The starting design was a nanobody modelled against the helices and loops of a helix-turn-helix domain-containing protein from the Terrabacteria group.

Target: MADELEAAFGQVVRQLRESKGMSQEELSFACGRHRTYISLIERGKNSPSMRTLWMLADALGVRPDELVRVTVDRLGG

Starting nanobody: QVQLQESGGGLVQPGGSLRLSCIASGRTSSLFIMGWFRQVPGKERTFVSGITWSSGKTYYVNSVKGRFTISRDRAKNTVYLQMNSLKPEDTAVYYCAAKLHGSEDTYWGQGTQVTVSS

The two are predicted to dock like this:
């Protein structure tokens, strides 16, 4: 299920969410998704669609390219 | 278990203001968060703003920061969205939304049309 990409992305999402003092429930509300879906993404168990990437970025108050960039950095790229 | 009723939409010129209201009824003692989403025909509903019920912490999508202000009145079970400096791209149906503690379901209102046109 999880691989290096999903794990890295999930960690980035979790760290950004926590830095803004958001619970998974609050983020799920902003994304229009169930909390379980957010939990799965953060744990690297699901690969988000492009649509989900944009929704996460909006909810976290960052640009989508920032999420990608930080994920690439975490992977050593 | 929660019913939501929006009001306050309408037609306004660019640069104008509107104030949306949403009253929650039913099992409101479990309210966790309320907020607003908007939808243009043919596109998915997208987040605009939210407010946590107990703490009053606010969230905004970047495109509305500085222009929109969310607030709530816990005694009236009502959330408000003050929309200033409105732009044509703000034209949408605005939906009130709520989540309850311990529930994964989102409850939705019927929507109120906001039209920003010269």
């Amino acid at each position: 299920m999880a691989d290096e990409l999903e794990a890295a992305f999930g960690q980035v999402v979790r760290q950004l969410r926590e830095s803004k003092g958001m619970s998974q429930e609050e983020l799920s509300f902003a994304c229009g998704r169930h909390r379980t879906y957010i939990s799965l993404i953060e744990r690297g168990k699901n690969s988000p669609s492009m649509r989900t990437l944009w929704m996460l970025a909006d909810a976290l108050g960052v640009r989508p390219d920032e999420l990608v960039r930080v994920t690439v950095d975490r992977l050593g790229g | 278990q929660v019913q939501l009723q929006e009001s306050g939409g309408g037609l306004v010129q660019p640069g104008g203001s509107l104030r949306l209201s949403c009253i929650a009824s039913g099992r409101t003692s479990s309210l966790f968060i309320m907020g607003w989403f908007r939808q243009v025909p043919g596109k998915e509903r997208t987040f605009v703003s939210g407010i946590t019920w107990s703490s009053g912490k606010t969230y905004y999508v970047n495109s509305v920061k500085g222009r929109f202000t969310i607030s709530r009145d816990r005694a009236k079970n009502t959330v408000y969205l003050q929309m200033n400096s409105l732009k044509p791209e703000d034209t949408a149906v605005y939906y009130c939304a709520a989540k309850l503690h311990g529930s994964e379901d989102t409850y939705w209102g019927q929507g109120t049309q906001v039209t920003v046109s010269s």

Numbering runs sequentially along each chain, not by an antibody scheme. The nanobody surrounded the target's helical F29 with I33, F37, F47, A97 and K99. Its CDR2 lay against the target's K20, G21, M22 and E26, while its framework E44 formed a salt bridge with the target's R51. All structures and effects on binding here were computed, not measured. Each candidate was compared with its parent, the best design up to that point.

T52N and Y59R, both in CDR2, made the first candidate less likely to bind, by the model. N52 traded packing on the target's E26 for a hydrogen bond. R59 stayed against the target's M22, exchanged tyrosine's hydrogen bond to E26 for a salt bridge, and reached the backbone of K20 and G21. The binder's F32, K57 and K99 each lost contact, however, which may have outweighed the new polar bonds.

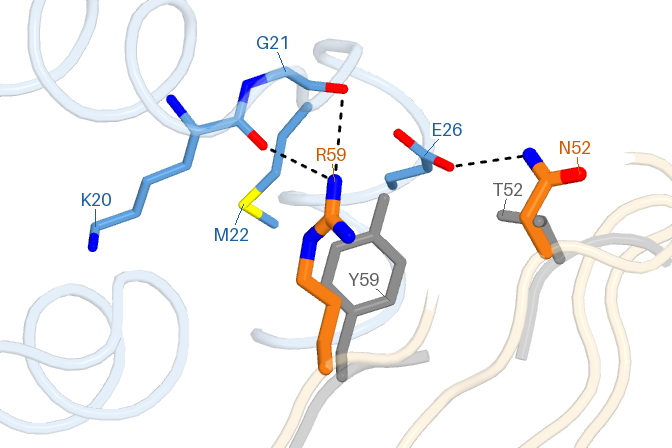
Y59R and T52N near the target's K20, G21, M22 and E26, with old side chains gray, new ones orange and target residues blue. Throughout, dashed lines are the polar contacts of just the one model drawn; the discussion ignores those that don't recur across predictions.

With Y59L in CDR2 and E104G in CDR3, the model rated binding more likely. Leucine kept the nonpolar contact with the target's M22 but gave up E26. Glycine only grazed the target's R33–R35 loop, where glutamate had rested on H34, and the binder's F37 gained contact with the target's G32. Removing a side chain may have let the surfaces settle together, though neither mutation was tested alone. Both were carried forward.

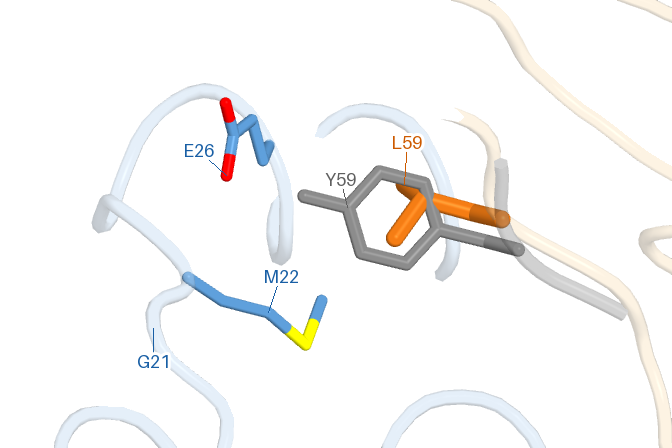
Y59L beside the target's G21, M22 and E26.

The CDR1 pair F32S and G35I left the nanobody far less likely to bind in the model, with no dependable pose. Serine removed a ring that had covered the target's E25 and E26. Isoleucine added a branched side chain where glycine had just brushed the target's F29. Lost packing, crowding or both could have been responsible.

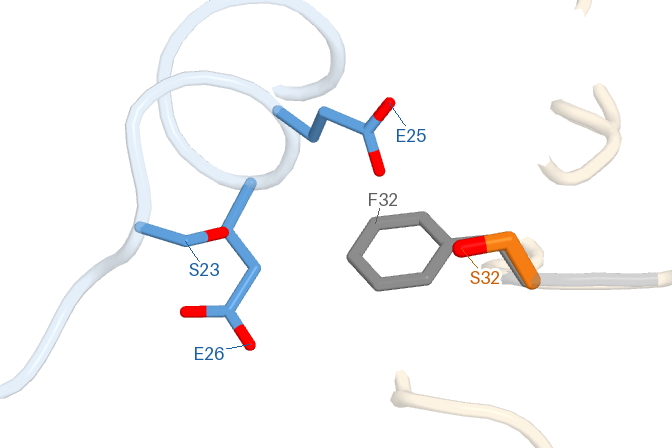
F32S laid onto the parent's pose, with the target's S23, E25 and E26.

L59A alone made predicted binding much less likely. Leucine had rested on the target's M22, and with alanine the complex could not be placed reliably. A methyl group was probably too short to cover the methionine.

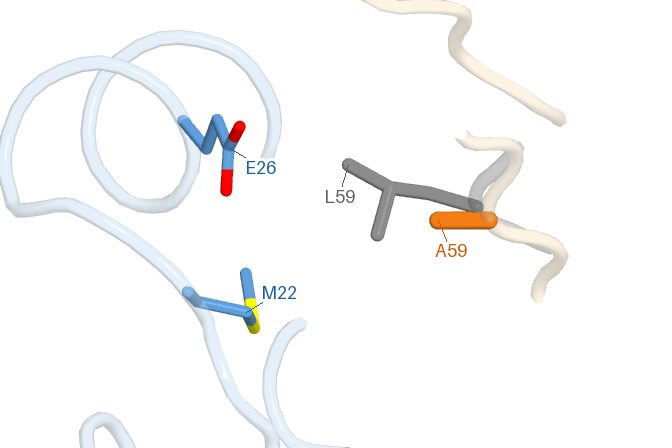
L59A laid onto the parent's pose, near the target's M22 and E26.

A candidate combining F32Y in CDR1 with K99G and H101R in CDR3 was more likely to bind, according to the model. Y32 lay against the target's E25 and R35. G99 surrendered lysine's packing on the target's S28 and F29 and its hydrogen bond to the R33 backbone. Where histidine had made no lasting contact, R101 formed a salt bridge with the target's E25 and a backbone hydrogen bond to R35. The binder's I33 and L59 also reached E26, and its S103 backbone bonded to the target's H34. The new charge pair plausibly helped, but the mutations were not separated, and all three entered the parent.

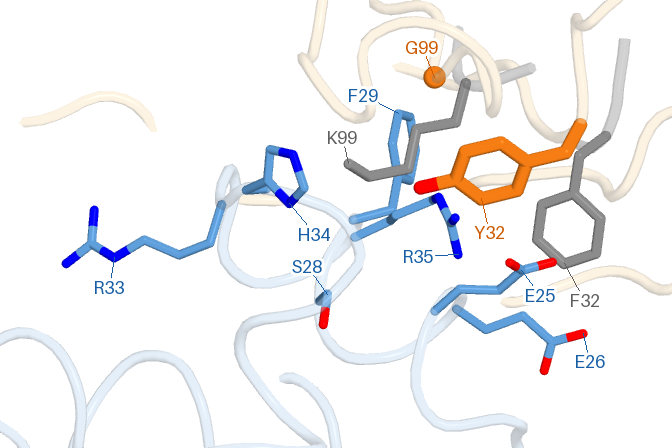
F32Y and K99G among the target's E25, E26, S28, F29 and R33–R35.

T106V, in CDR3, raised the modelled likelihood of binding. Threonine had touched the target's F29, and valine touched both F29 and G32. Replacing a hydroxyl with a methyl keeps the shape while removing polarity, which probably suited the aromatic neighbour. This candidate became the parent.

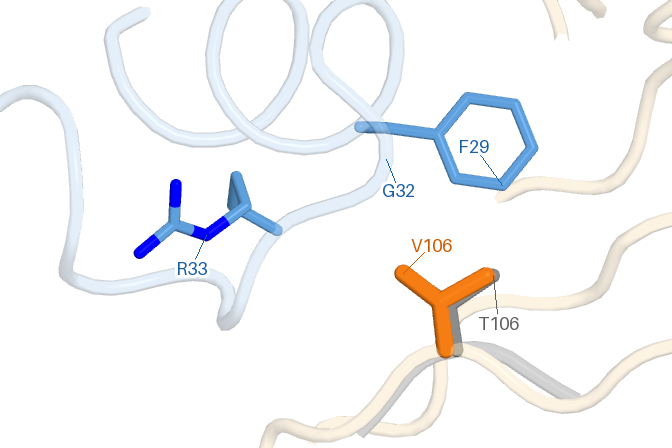
T106V next to the target's F29, G32 and R33.

Together, I33V in CDR1 and R101N and V106M in CDR3 gave a design the model found far less likely to bind. The shorter V33 held the target's F29 but no longer reached E26. Neutral N101 hydrogen-bonded to the target's R35, on which arginine had packed, and lost the E25 salt bridge. M106 kept valine's partners, although the binder's W108 left the target's G32. Any of these losses could have contributed.

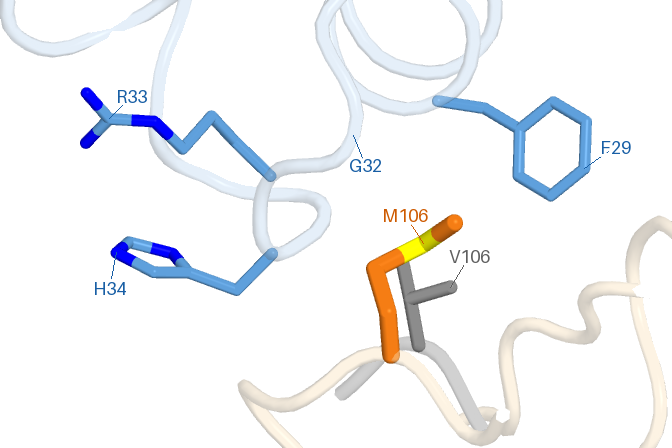
V106M beside the target's F29, G32, R33 and H34.

A97F, R101K and G104Y, all in CDR3, also made binding much less likely by the model, and no trustworthy pose emerged. In the parent, A97 sat against the target's F29, R101 paired with E25, and G104 made a backbone-to-backbone hydrogen bond with the target's R35. Lysine preserved the charge, so two rings in place of very small residues seemed the likelier cause.

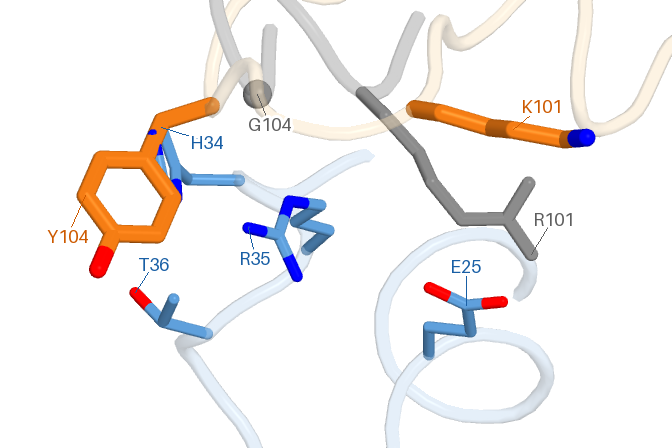
G104Y and R101K laid onto the parent's pose, with the target's E25, H34, R35 and T36.

The next candidate carried L59Y, G104D and D105P and was predicted to be less likely to bind. Y59 kept leucine's packing and added a hydrogen bond to the target's E26. D104 retained the backbone bond to the target's R35 and added a salt bridge, while P105 lost a faint contact with H34. Elsewhere, the binder's K57 lost its hold on E26 and its S103 lost the bond to H34. The new bonds may have come at the expense of established ones.

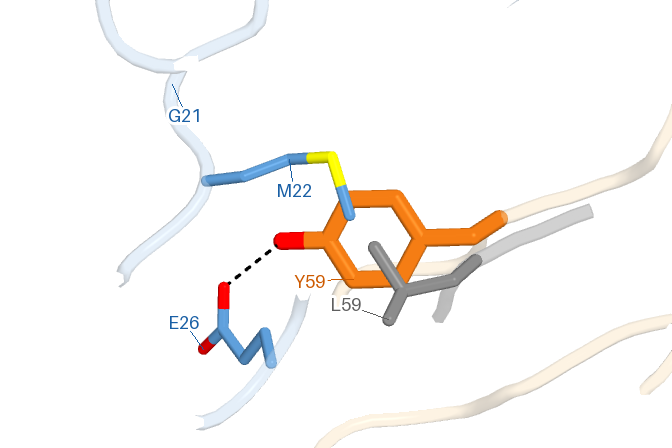
L59Y near the target's G21, M22 and E26.

After K57W in CDR2, modelled binding was far less likely. Lysine had hydrogen-bonded to the target's G21 backbone, packed on E26 and formed a salt bridge with it. Tryptophan only lay against the target's M22, apparently a poor substitute for a flexible, positive side chain.

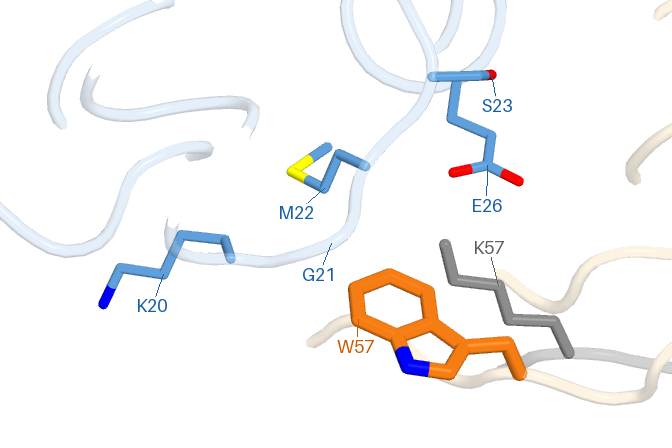
K57W with the target's K20–S23 and E26.

Pairing I33L with G35Y in CDR1 sharply reduced the computed likelihood of binding and left the pose unresolved. I33 had spanned the target's E26 and F29. Leucine altered its branching, while tyrosine introduced a ring at the glycine beside F29, where there was probably little room.

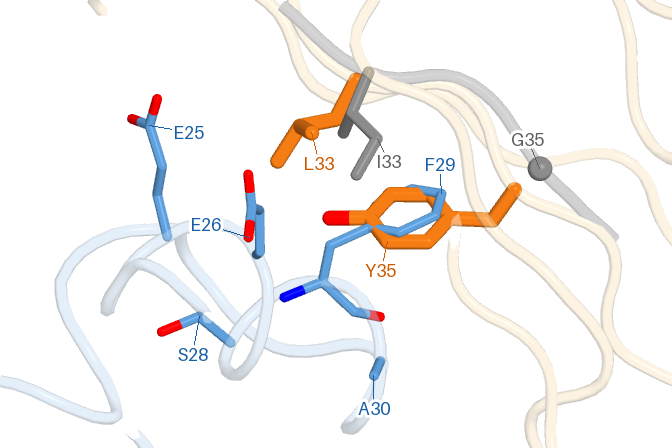
I33L and G35Y laid onto the parent's pose, with the target's E25, E26 and S28–A30.

L59F was about as likely to bind as the parent, by the model, and was not retained. Phenylalanine covered the target's M22 and E26 as leucine had. The binder's K57 stopped packing on E26 but kept its salt bridge. Given the alanine result, position 59 seemed to need nonpolar bulk more than one exact shape.

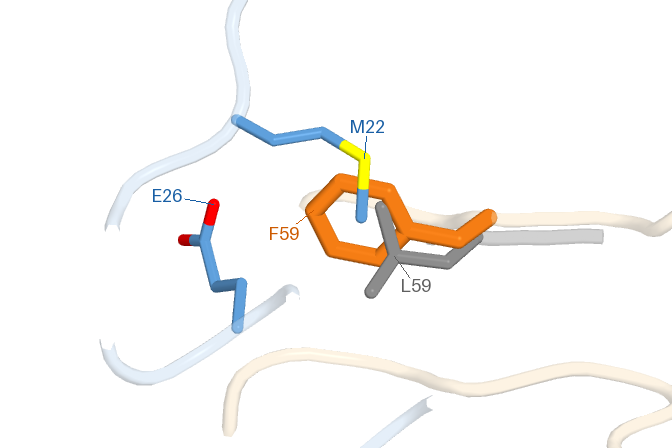
L59F against the target's M22 and E26.

The model judged a candidate with I33T and G104D much less likely to bind. Like valine, threonine kept the target's F29 and lost E26. This time D104 only skimmed the target's H34 and R35, without glycine's backbone bond. The binder's L59 also left E26, and R101 lost its salt bridge to E25. New hydrogen bonds from the binder's T52 and N62 evidently did not compensate.

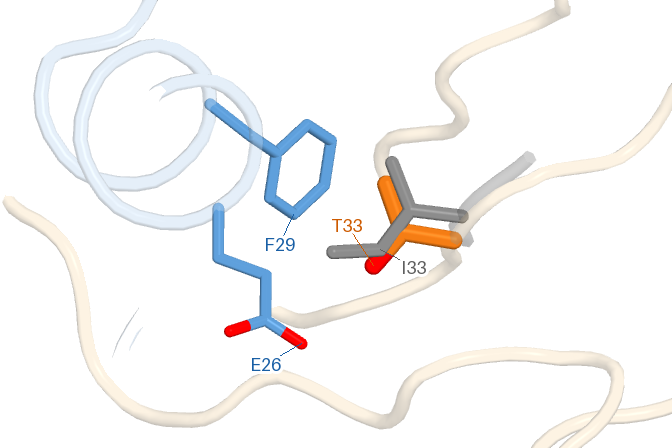
I33T beside the target's E26 and F29.

I33W, G50V and D105H, one in each CDR, made the design far less likely to bind in the prediction, which yielded no credible pose. The binder's I33 and G50 both bordered the target's F29, so enlarging them may have overfilled that site. D105 had only brushed the target's H34, and its role remained unclear.

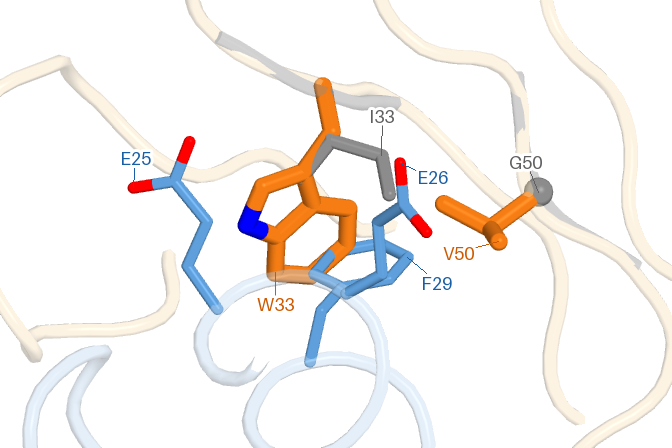
I33W and G50V laid onto the parent's pose, near the target's E25, E26 and F29.

For K57Y, the modelled chance of binding fell steeply. Tyrosine hydrogen-bonded to the target's K20 backbone but lost lysine's contacts with G21 and E26. As with tryptophan, an uncharged ring could not supply the salt bridge, which supported the case for a positive charge here.

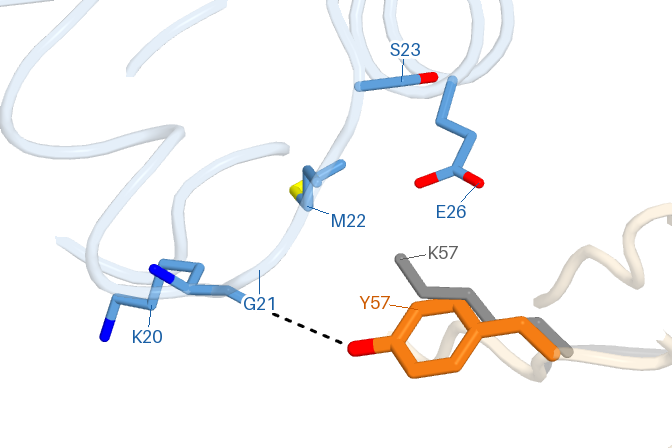
K57Y with the target's K20–S23 and E26.

With I33L, G35A and G50Y, the nanobody was much less likely to bind, by the model. L33 kept isoleucine's partners, A35 packed on the target's F29, and Y50 reached M22 and hydrogen-bonded to E26. Yet the binder's F47 lost F29, and its Y32 lost the target's E25 and R35. The added bulk may have displaced these rings.

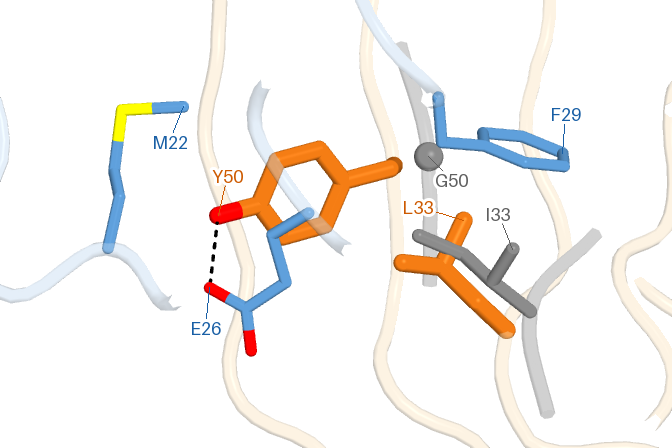
I33L and G50Y near the target's M22, E26 and F29.

The best design overall was the parent established by T106V, carrying F32Y, Y59L, K99G, H101R, E104G and T106V. It had a confidently predicted interface and was far more likely to bind than the start, by the model.

Final nanobody: QVQLQESGGGLVQPGGSLRLSCIASGRTSSLYIMGWFRQVPGKERTFVSGITWSSGKTLYVNSVKGRFTISRDRAKNTVYLQMNSLKPEDTAVYYCAAGLRGSGDVYWGQGTQVTVSS

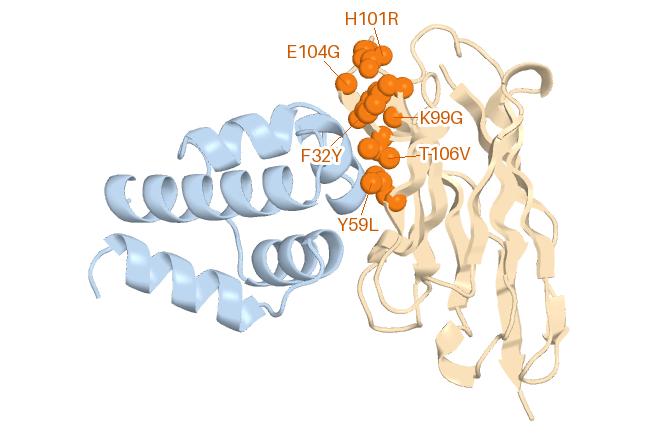
The whole final complex, with the target pale blue, the binder pale orange and side chains that differ from the start as orange spheres.

The predictions favored a close, nonpolar enclosure for the target's F29, built from the binder's I33, F37, F47, A97 and V106. They favored leucine or phenylalanine at binder position 59 over the target's M22, and positive side chains facing its acidic residues: K57 for E26 and, less directly tested, R101 for E25. The binder's Y32 covered the target's E25 and R35, its S103 and G104 backbones bonded to the H34–R35 loop, and its E44 paired with R51.

The clearest changes to avoid were aromatics at binder position 57 and alanine at 59. Candidates that replaced the binder's I33 or enlarged its G35, G50, A97 or G104 were also predicted to do worse, though always with other mutations present. Added polar bonds did not pay off in the model when existing contacts were lost alongside them.